Walking through an antibody Fv designed against a LuxR family transcriptional regulator

The target is a LuxR family transcriptional regulator, possibly only one domain of it. The sequences below are numbered straight along each chain, not by an antibody numbering scheme.

Target sequence: MKALFAALLIAGVMHNAPALARTSSASPLIGRWTVDVSRLPMPPEARPKSATIAFADAGEGKWTTHVDIVDAGGGESHAVGTTALDGTAAPVQGSPEADTVALKSPAPNVLVMALAREGVPASTRVYAVAADGKSLVETAVYFGDNGLPIMRTHYFTRVR

Starting antibody Fv, VH then VL: VH: EVQLVESGAEVKKPGSSVKVSCKASGGDILKYAFSWVRQAPGQGLEWMGGIFPSAFILNYAQKFQGRVTITADRSTSTVYMELSGLRSEDTAVYYCARDDQPGPRRRLALWGRGTLVTVSS VL: QSVLTQPPSASGTPGQRVTISCSGSSSNTARLNIYWYQQLPGTAPKLLIYRNNKRPSGVPDRFSGSKSGTSASLAISGLRSEDEADYYCATTDGPDDDLVFGGGTKLTVL

The two are predicted to dock like this:
């Protein structure tokens, strides 16, 4: 009775809910996020009509990032880059700000993005997903010519 | 060769608004920080504000907060400045200017010729 | 409020060295880079000096900038009649990196 119960209990416990969670889980950053334009530090007429960022698993430890912006006048910008999460620099296409991107994920809900153009640093952006998986905060950092940091915060909600 | 060309001179009545355009040749305007600077007759330079659209950066000098609006239109390569509630003290030459390097820096390496806005009753 | 104070005028004769001062009103000004703009009569301003002491391409080396603490200077050696202009110092400051001009100095060449 004890040995049979212990064997059944071990088999039942070894049904491995953690293994099922691992096979179904993805980074909480993966998906598509739209910025809350009403919270941008701009008057309404200067704000973009929309801006989205999407992170997708591209396989082999790489992510593809898409940034799509429709400006106040209806002009469109579509940027894309694919790189590993280990800080490896890679090209970005279609960005007015940058031609180079690197990514690191120091925690499951945090992504650090470094951007550069023609060998010169552009901005650094930190993305953090809230515990509910529905809110994303971007902190963007630039340096002015005086070497003083300039910081901005942008608020996104999950589209899917 | 990059040039910044402001719209033509205007005469406006007190209490009205003016919108000055700055058409940029050469390159994507979203790469550069643009500024608006004005100069009243016989007076010094005043920075009114600046925009760097690719990073959603837009700042106005405190003196003009609430009256000035700066926008950019990539499709026409044009930056705009609109000043509302015009007074005679707003009579000035209005300049657009930008950095010669991409980025958010407010180093004004390139200037337009300026445009005169006259506010008279 | 202006953060940068300049003398309203300066003068010199051809061949002389003249200096134009620019004084910051905030202790934080010691950490800020100073720029100089030249405005010839009837023209738009031109960037003359950036980052305290650097010249853009095409600016003669007889124009030089320096900075010590909260004070900066523009020096013009070998003064020429075409140097007669208004000169503005400038910086960027604060969390929004706002641009601030000095009041300007009218340089007369006698």
């Amino acid at each position: 009775m004890k040995a049979l119960f212990a064997a059944l209990l071990i088999a039942g416990v070894m049904h491995n809910a953690p293994a099922l969670a691992r096979t179904s889980s993805a980074s909480p950053l993966i998906g598509r996020w739209t910025v809350d334009v009403s919270r941008l530090p701009m008057p309404p007429e200067a704000r973009p009509k929309s801006a989205t960022i999407a992170f997708a698993d591209a396989g082999e430890g790489k992510w593809t990032t898409h940034v799509d912006i429709v400006d106040a006048g209806g002009g469109e910008s579509h940027a894309v880059g694919t790189t590993a999460l280990d800080g490896t620099a890679a090209p970005v296409q279609g960005s007015p700000e940058a031609d180079t991107v690197a990514l690191k994920s120091p925690a499951p809900n945090v992504l650090v993005m470094a951007l550069a153009r023609e060998g010169v640093p552009a901005s650094t952006r930190v993305y953090a997903v809230a515990a509910d998986g529905k809110s994303l905060v971007e902190t963007a950092v630039y340096f002015g010519d005086n070497g003083l940091p300039i910081m901005r915060t942008h608020y996104f909600t999950r589209v899917r | 060769e990059v040039q910044l060309v402001e719209s033509g001179a205007e005469v406006k009545k007190p209490g009205s608004s003016v919108k000055v355009s700055c058409k940029a040749s050469g390159g994507d305007i979203l790469k550069y920080a643009f500024s608006w600077v004005r100069q009243a007759p016989g007076q010094g330079l005043e920075w009114m504000g600046g925009i760097f659209p690719s990073a959603f950066i837009l700042n106005y000098a405190q003196k003009f907060q609430g009256r000035v609006t700066i926008t950019a239109d990539r499709s026409t390569s044009t930056v705009y400045m609109e000043l509302s509630g015009l007074r005679s003290e707003d009579t000035a030459v209005y300049y657009c200017a930008r950095d010669d390097q991409p980025g958010p820096r407010r180093r004004l390496a390139l200037w337009g010729r300026g445009t005169l806005v006259t506010v008279s009753s | 409020q202006s953060v940068l104070t300049q003398p309203p005028s300066a003068s010199g004769t051809p061949g002389q060295r003249v200096t134009i001062s620019c004084s910051g009103s905030s202790s934080n000004t010691a950490r800020l880079n100073i720029y100089w703009y030249q405005q010839l009569p009837g023209t738009a301003p031109k960037l003359l000096i950036y980052r305290n002491n650097k010249r853009p391409s095409g600016v003669p080396d007889r124009f030089s900038g320096s900075k010590s603490g909260t004070s900066a200077s523009l020096a013009i050696s070998g003064l020429r009649s075409e140097d007669e202009a208004d000169y503005y110092c400038a910086t960027t400051d604060g969390p929004d990196d706002d641009l601030v001009f000095g009041g300007g100095t009218k340089l007369t060449v006698l």

The site on the target combined nonpolar loops (Pro41 to Pro43, and Pro96), strand residues Arg117, Val120 and Ala122, and a stretch from Tyr142 to Arg152 mixing aromatic, acidic, polar and basic groups. In the starting model VH covered the prolines, Arg117 and Tyr142, while VL sat mostly over Asp145, Asn146, Ile150 and Arg152. Structures and binding outcomes alike are computer estimates drawn from modelled interfaces; nothing here has been measured in a laboratory. Each round put two substitutions into the parent, the best design so far, so a result belongs to the pair unless something separates them. Residues marked VH or VL are the binder's.

The opening round paired VH Lys31Arg with VL Leu32Tyr. VH Lys31 lay against the target's Pro96 and Arg117, with its positive charge uncomfortably near that arginine; VL Leu32 rested on Asn146. The predicted consequence of VH Lys31Arg with VL Leu32Tyr: weakened binding. The parent stayed as it was. The model could not place the new complex reliably, so its contacts cannot be read. Arginine keeps lysine's positive charge, so the swap probably offered no relief beside Arg117.

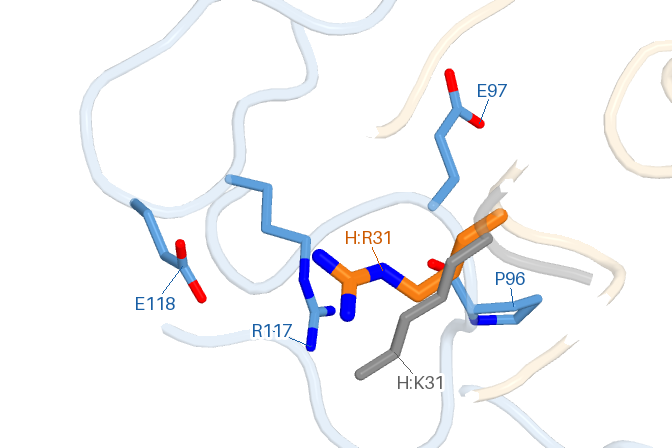
Close-up of VH Lys31Arg, with the old side chain in gray, the new one in orange and the target's Pro96, Glu97, Arg117 and Glu118 in blue. Only one of the repeated predictions is pictured each time, with dashes for its possible hydrogen bonds; the text follows the consensus of the predictions, so the two can differ.

Next came VH Ala55Phe and VH Pro104Lys. Both old residues touched the target's Tyr142, and VH Ala55 also made a hydrogen bond to it through its backbone. Entry VH Ala55Phe with VH Pro104Lys — predicted effect: unfavorable for binding. The parent was kept. Again no trustworthy arrangement emerged to show new contacts. Phenylalanine is much larger than alanine, so crowding near Tyr142 is one possible reason.

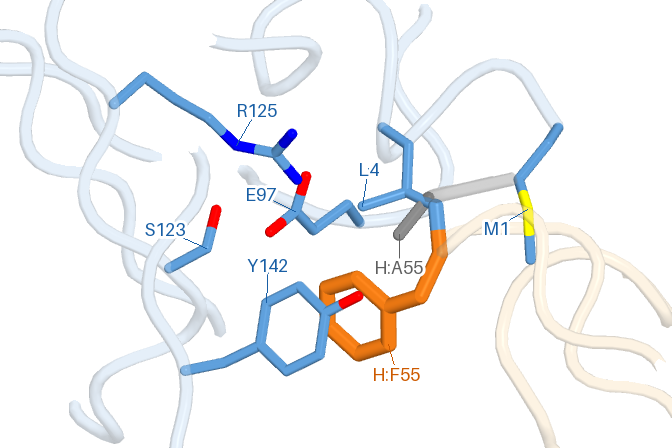
Close-up of VH Ala55Phe with the target's Met1, Leu4, Glu97, Ser123, Arg125 and Tyr142.

The following round joined VL Arg31Ser to VL Asp97Trp. VL Arg31 made only glancing contact with the target's Asn146 and Leu148, and VL Asp97 lay against Ile150. Here's the takeaway for VL Arg31Ser with VL Asp97Trp: predicted binding deteriorated, and the parent did not change. The modelled pose was too uncertain to interpret. Tryptophan is far bulkier than aspartate and may not have fitted there.

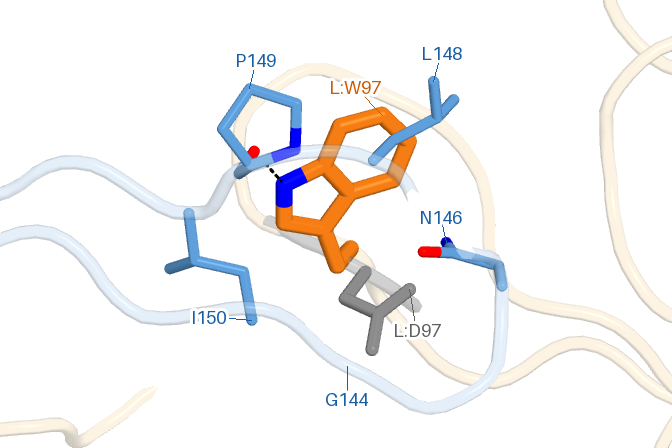
Close-up of VL Asp97Trp with the target's Gly144, Asn146, Leu148, Pro149 and Ile150.

VH Arg105His and VL Thr92Ser were then tried together. VH Arg105 formed a salt bridge with the target's Asp145, and VL Thr92 held Asn146 with hydrogen bonds from both backbone and side chain. The predicted consequence of VH Arg105His with VL Thr92Ser: preserved binding, to within a near tie. The parent was retained. VH His105 rested on Gly144 and Asp145 without the salt bridge, and VL Ser92 kept only its backbone hydrogen bond. VL Arg51 also lost its hydrogen bond to the backbone of Asp145. These losses do not explain the tie, though histidine's continued contact with Asp145 may have helped.

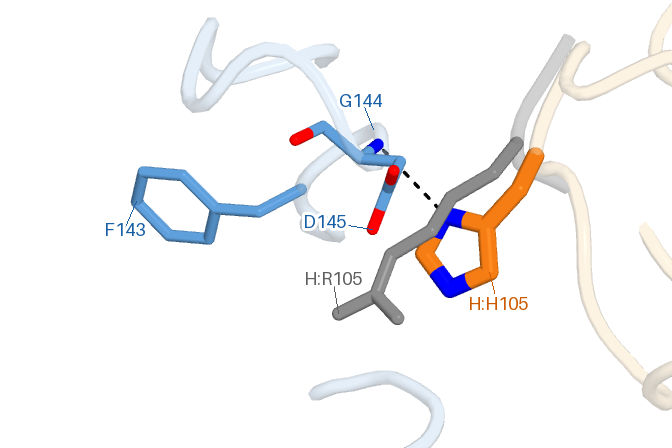
Close-up of VH Arg105His with the target's Phe143, Gly144 and Asp145.

VH Ala55Pro and VL Asp97Tyr returned to two positions already seen, with VH Ala55 still bonded through its backbone to the target's Tyr142 and VL Asp97 still against Ile150. Entry VH Ala55Pro with VL Asp97Tyr — predicted effect: unfavorable for binding. Neither was carried forward. The new contacts could not be resolved. Both replacements are larger than the originals, so crowding is again plausible.

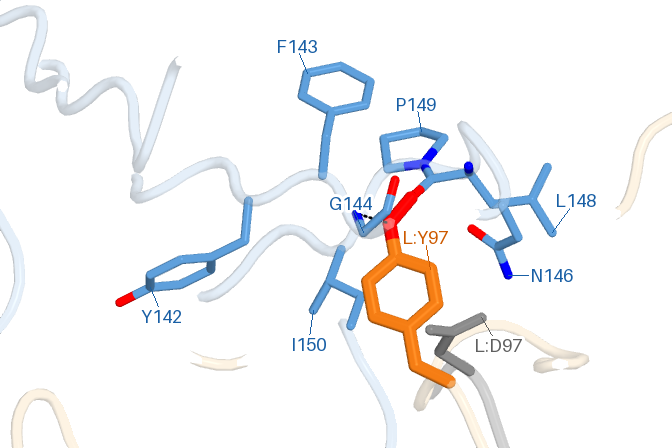
Close-up of VL Asp97Tyr with the target's Tyr142, Phe143, Gly144, Asn146, Leu148, Pro149 and Ile150.

The next pair was VH Gln101Leu and VL Asp97Asn. VH Gln101 had no steady contact with the target, while VL Asp97 touched Ile150. Here's the takeaway for VH Gln101Leu with VL Asp97Asn: predicted binding improved by a large margin, and both substitutions entered the new parent. VH Leu101 now lay against the target's Val120, and VL Asn97 kept its place on Ile150. Nearby, VH Lys31 gained a backbone hydrogen bond to Arg117 and its charge no longer crowded that residue; VH Pro102 reached Ala122, and VH Pro104 reached Ile150. VL Arg51 lost its hydrogen bond to the backbone of Asp145. The added nonpolar contact at Val120 may have contributed, but the pair cannot be divided.

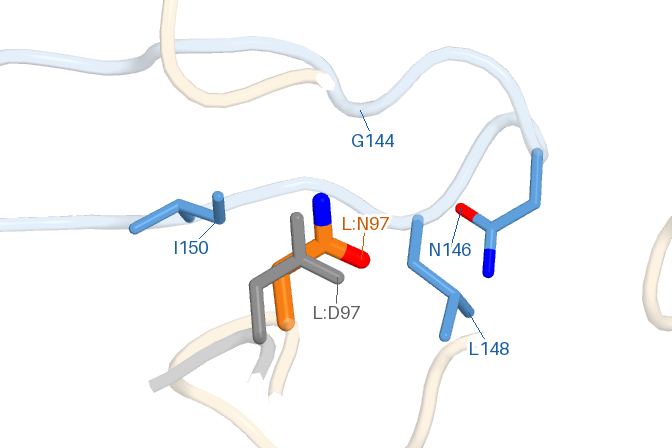
Close-up of VL Asp97Asn with the target's Gly144, Asn146, Leu148 and Ile150.

From this parent, VL Asp96Asn was combined with VL Asp98Val. VL Asp96 formed a salt bridge with the target's Arg152; VL Asp98 had no steady contact. The predicted consequence of VL Asp96Asn with VL Asp98Val: weakened binding. The parent stood. Neither new residue held the target steadily, and VH Pro104 and VH Arg105 lost their contacts with Ile150 and Phe143. Asparagine carries no charge to pair with Arg152, a likely part of the cost.

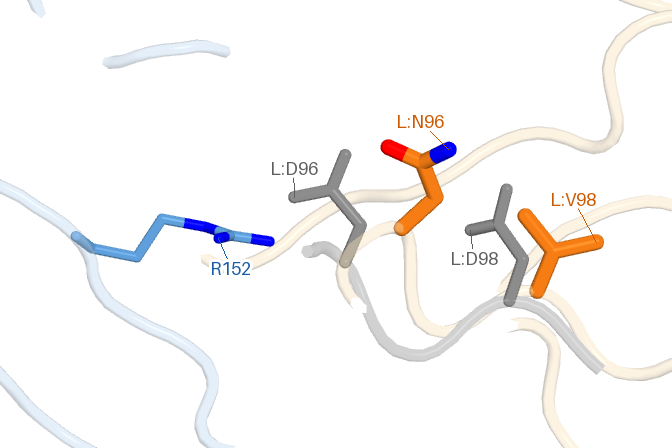
Close-up of VL Asp96Asn and VL Asp98Val with the target's Arg152.

VH Leu58Val and VL Asp96Gln followed. VH Leu58 covered the target's Met42 and Pro43, and VL Asp96 still paired with Arg152. Entry VH Leu58Val with VL Asp96Gln — predicted effect: strongly unfavorable for binding. The parent was unchanged. No dependable pose was available to show what replaced those contacts. Glutamine, like asparagine, lacks the negative charge, while valine offers less nonpolar surface than leucine; either could have hurt.

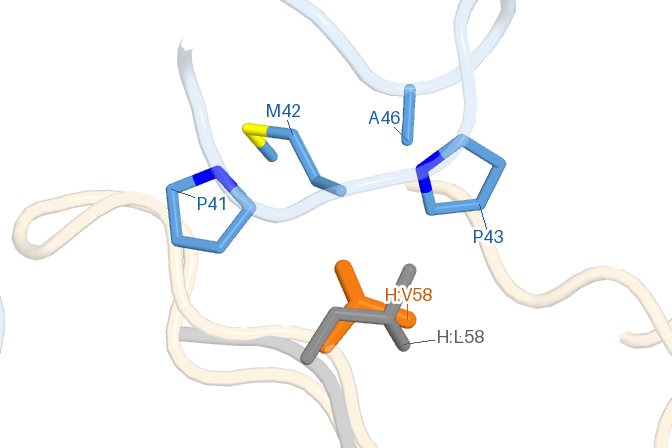
Close-up of VH Leu58Val with the target's Pro41, Met42, Pro43 and Ala46.

VH Leu58Gly was tested alongside VL Tyr50Phe. VH Leu58 had the same Met42 and Pro43 contacts, and VL Tyr50 only brushed the target's Asp145. Here's the takeaway for VH Leu58Gly with VL Tyr50Phe: predicted binding deteriorated, so the parent remained. VH Gly58 merely skimmed Pro41, Met42 and Pro43, while VL Phe50 touched Asp145 as lightly as before. VH Tyr60 gained a hydrogen bond to Glu45, but VH Lys31 lost its backbone bond to Arg117 and again crowded its charge, VH Ile57 left Tyr142, and VH Leu101 left Val120. Glycine has no side chain with which to cover the nonpolar loop, which probably mattered.

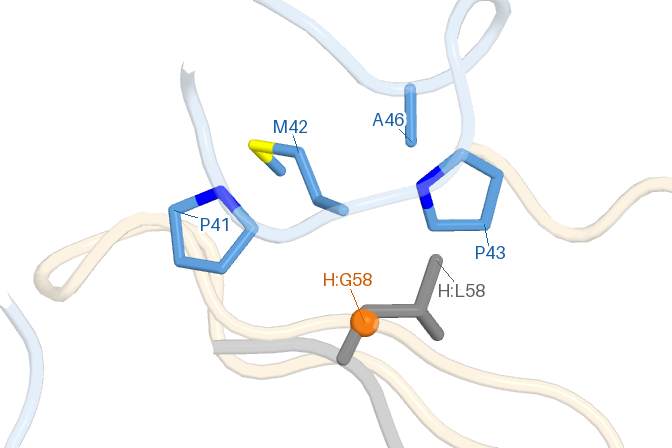
Close-up of VH Leu58Gly with the target's Pro41, Met42, Pro43 and Ala46.

In the next round, VH Leu30Ile accompanied VH Pro102Ala. VH Leu30 rested on the target's Pro96, and VH Pro102 touched Arg117, Val120 and Ala122. The predicted consequence of VH Leu30Ile with VH Pro102Ala: greatly weakened binding. Neither was adopted. The resulting interface could not be modelled with confidence. Alanine is smaller than proline and may have left that nonpolar patch poorly covered.

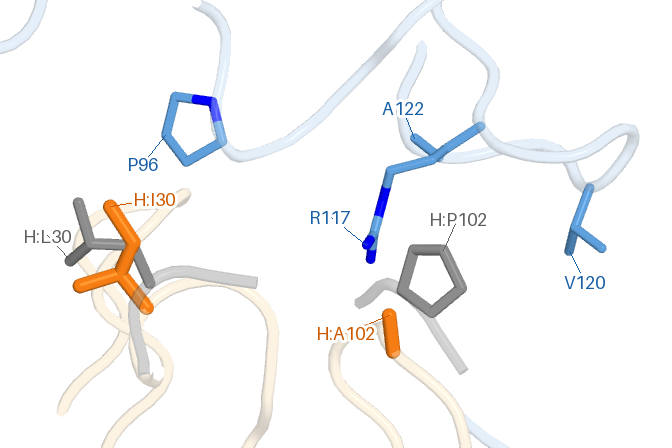
Close-up of VH Pro102Ala and VH Leu30Ile with the target's Pro96, Arg117, Val120 and Ala122.

VH Lys31Arg came back, now with VL Asn97Gly. VH Lys31 touched the target's Pro96 and Arg117 and made a backbone hydrogen bond to the latter; VL Asn97 lay against Ile150. Entry VH Lys31Arg with VL Asn97Gly — predicted effect: unfavorable for binding. The parent held its place. VH Arg31 kept all those contacts and added a salt bridge with Glu118, but brought its charge close to Arg117. VL Gly97 had no steady contact, and VH Arg105 lost Phe143. The missing side chain at VL 97 is one plausible cause.

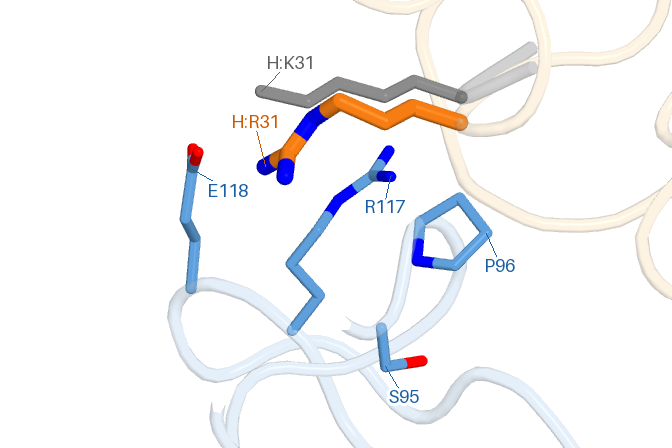
Close-up of VH Lys31Arg with the target's Ser95, Pro96, Arg117 and Glu118.

VH Pro102Arg was joined with VL Asp96Asn. VH Pro102 sat over the target's Arg117, Val120 and Ala122, and VL Asp96 paired with Arg152. Here's the takeaway for VH Pro102Arg with VL Asp96Asn: predicted binding deteriorated severely, and the parent was kept. The new pose was not reliable enough to read. A positive charge introduced near Arg117 would be expected to repel it.

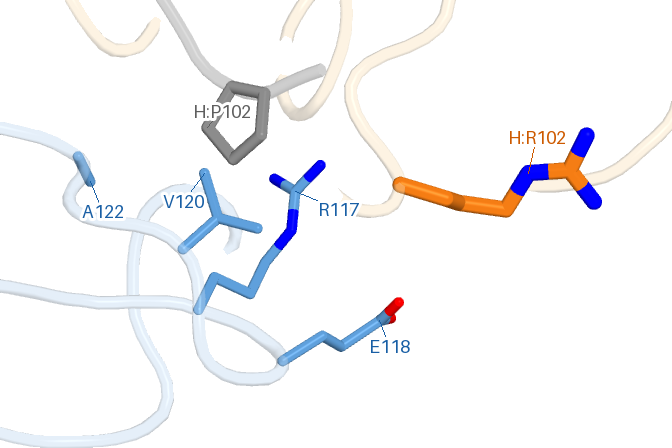
Close-up of VH Pro102Arg, laid onto the earlier design's pose, with the target's Arg117, Glu118, Val120 and Ala122.

VH Tyr32Arg and VH Pro104Trp came next. VH Tyr32 grazed the target's Arg117, and VH Pro104 lay on Ile150. The predicted consequence of VH Tyr32Arg with VH Pro104Trp: weakened binding. The parent stayed. Yet VH Arg32 formed a salt bridge with Glu118, and VH Trp104 kept Ile150 while adding a backbone-to-backbone hydrogen bond with Phe143. Against this, VH Lys31 lost its backbone bond to Arg117 and crowded its charge again. Extra positive charge near Arg117 may have outweighed the gains, but the contacts do not settle it.

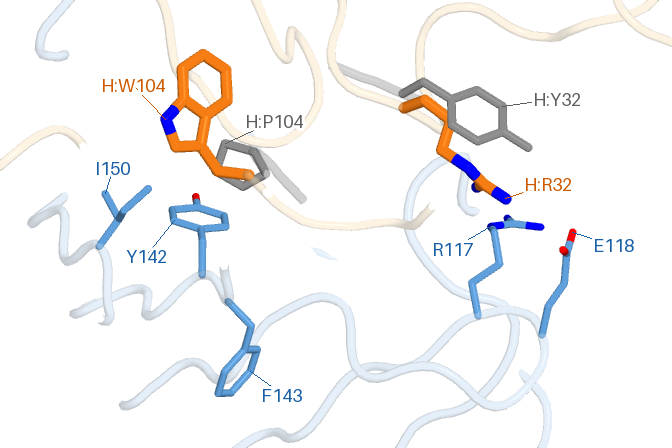
Close-up of VH Pro104Trp and VH Tyr32Arg with the target's Arg117, Glu118, Tyr142, Phe143 and Ile150.

VH Asp99Ser and VL Pro56Glu changed two residues with no steady contact with the target. Entry VH Asp99Ser with VL Pro56Glu — predicted effect: strongly favorable for binding. Both were carried into a new parent. Neither new side chain made steady contact either, but the modelled pose shifted. VH Ala55 gained a backbone hydrogen bond to Arg152, and VH Phe56 moved from Pro48 onto Pro43 and Ala46, while VH Leu58 gave up Met42 and Pro43. Why these two substitutions should cause that shift is not evident from the contacts.

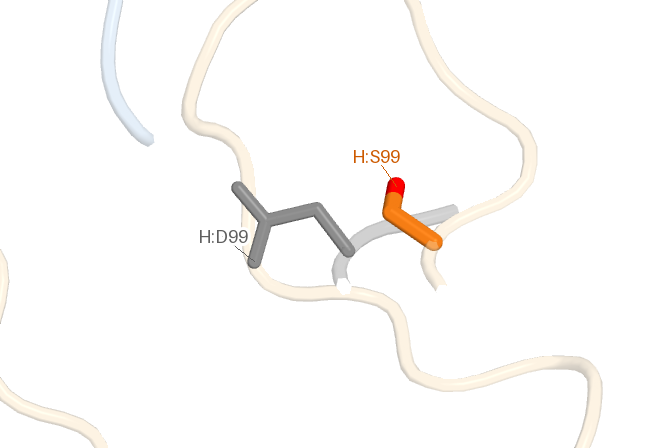
Close-up of VH Asp99Ser, with no target residue close enough to be drawn.

From the shifted parent, VH Leu30Met was paired with VH Leu101Asp. VH Leu30 rested on the target's Pro96, and VH Leu101 now only skimmed Arg117 and Val120. Here's the takeaway for VH Leu30Met with VH Leu101Asp: predicted binding held roughly steady, and the parent was retained. VH Met30 touched Pro96 lightly, VH Asp101 came near the like-charged Asp145, and VH Asp100 gained a backbone hydrogen bond to Arg117. With VH Leu101 contributing so little contact in this pose, there was perhaps little to lose.

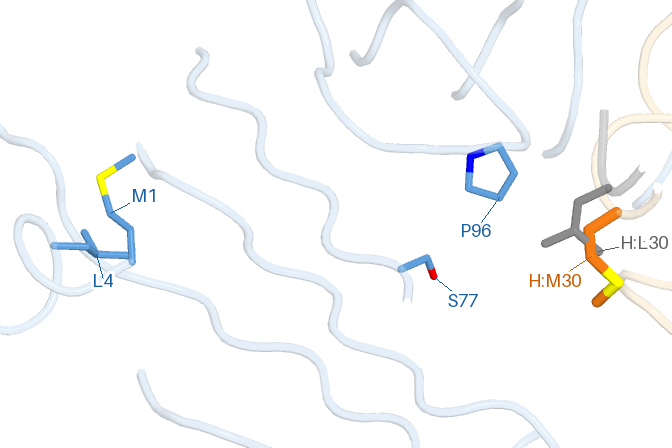
Close-up of VH Leu30Met with the target's Met1, Leu4, Ser77 and Pro96.

VH Leu30Met appeared again, this time with VH Phe56Trp. VH Leu30 still lay on the target's Pro96; VH Phe56 covered Met42, Pro43 and Ala46 and made a backbone hydrogen bond to Arg152. The predicted consequence of VH Leu30Met with VH Phe56Trp: greatly weakened binding. The parent was not replaced. The pose shifted: VH Met30 kept Pro96, but VH Trp56 moved to Leu40, Met42 and His154. VH Pro104 gained Tyr142, and VL Asn97 lost Leu148. Tryptophan's greater size may not suit the spot phenylalanine filled, and the previous near tie with VH Leu30Met points the same way without proving it.

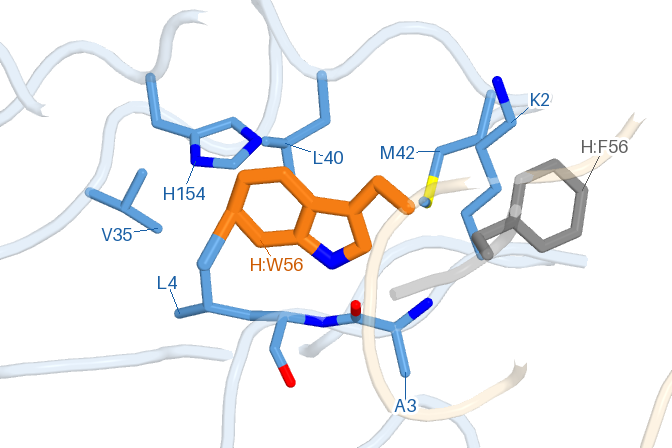
Close-up of VH Phe56Trp with the target's Lys2, Ala3, Leu4, Val35, Leu40, Met42 and His154.

The best design overall was therefore the parent carrying VH Asp99Ser, VH Gln101Leu, VL Pro56Glu and VL Asp97Asn, predicted to bind far better than the start.

Best design, VH then VL: VH: EVQLVESGAEVKKPGSSVKVSCKASGGDILKYAFSWVRQAPGQGLEWMGGIFPSAFILNYAQKFQGRVTITADRSTSTVYMELSGLRSEDTAVYYCARSDLPGPRRRLALWGRGTLVTVSS VL: QSVLTQPPSASGTPGQRVTISCSGSSSNTARLNIYWYQQLPGTAPKLLIYRNNKRESGVPDRFSGSKSGTSASLAISGLRSEDEADYYCATTDGPDNDLVFGGGTKLTVL

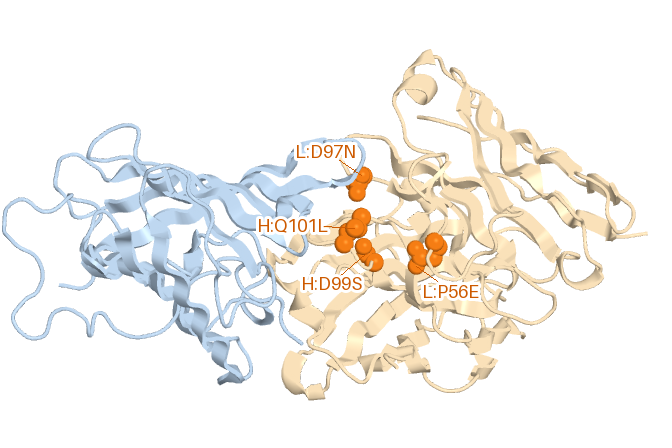
The whole final complex, with the target in pale blue, the binder in pale orange and the side chains that differ from the start as orange spheres.

What does this target want from a binder? The predictions favor nonpolar cover over its loops: VH Phe56 on Met42, Pro43 and Ala46, and VH Leu30 on Pro96, where methionine may also serve. VH Leu58 looked useful early, but it left the loop when the pose shifted, so its present value is uncertain.

Around Arg117, Val120 and Ala122, they favor compact, nonpolar VH Pro102; alanine and arginine there both belonged to strongly weakened pairs. VH Lys31 is best left alone, and further positive charge near Arg117 is a risk. Beside Tyr142 and Ile150, small VH Ala55 and VH Pro104 did better than the larger replacements tried.

Between Phe143 and Asn146 the target suits polar and charged partners. VH Arg105 meets Phe143 through Asp145, though histidine seemed tolerable. VL Asn33 and VL Thr92 hydrogen-bond to Asn146, and serine at 92 also seemed tolerable. VL Asn97 hydrogen-bonds to Asp145, while tryptophan, tyrosine and glycine at that position all came in weaker pairs.

Arg152 first favored the negative charge of VL Asp96, and every neutral replacement came in a weaker pair. In the final pose, the backbones of VH Ala55 and VH Phe56 hydrogen-bond to Arg152 instead, so that lesson may no longer hold. Since every round changed two residues, these are leanings to test one substitution at a time. VH Asp99Ser and VL Pro56Glu add a caution: a predicted gain can come from residues that never touch the target.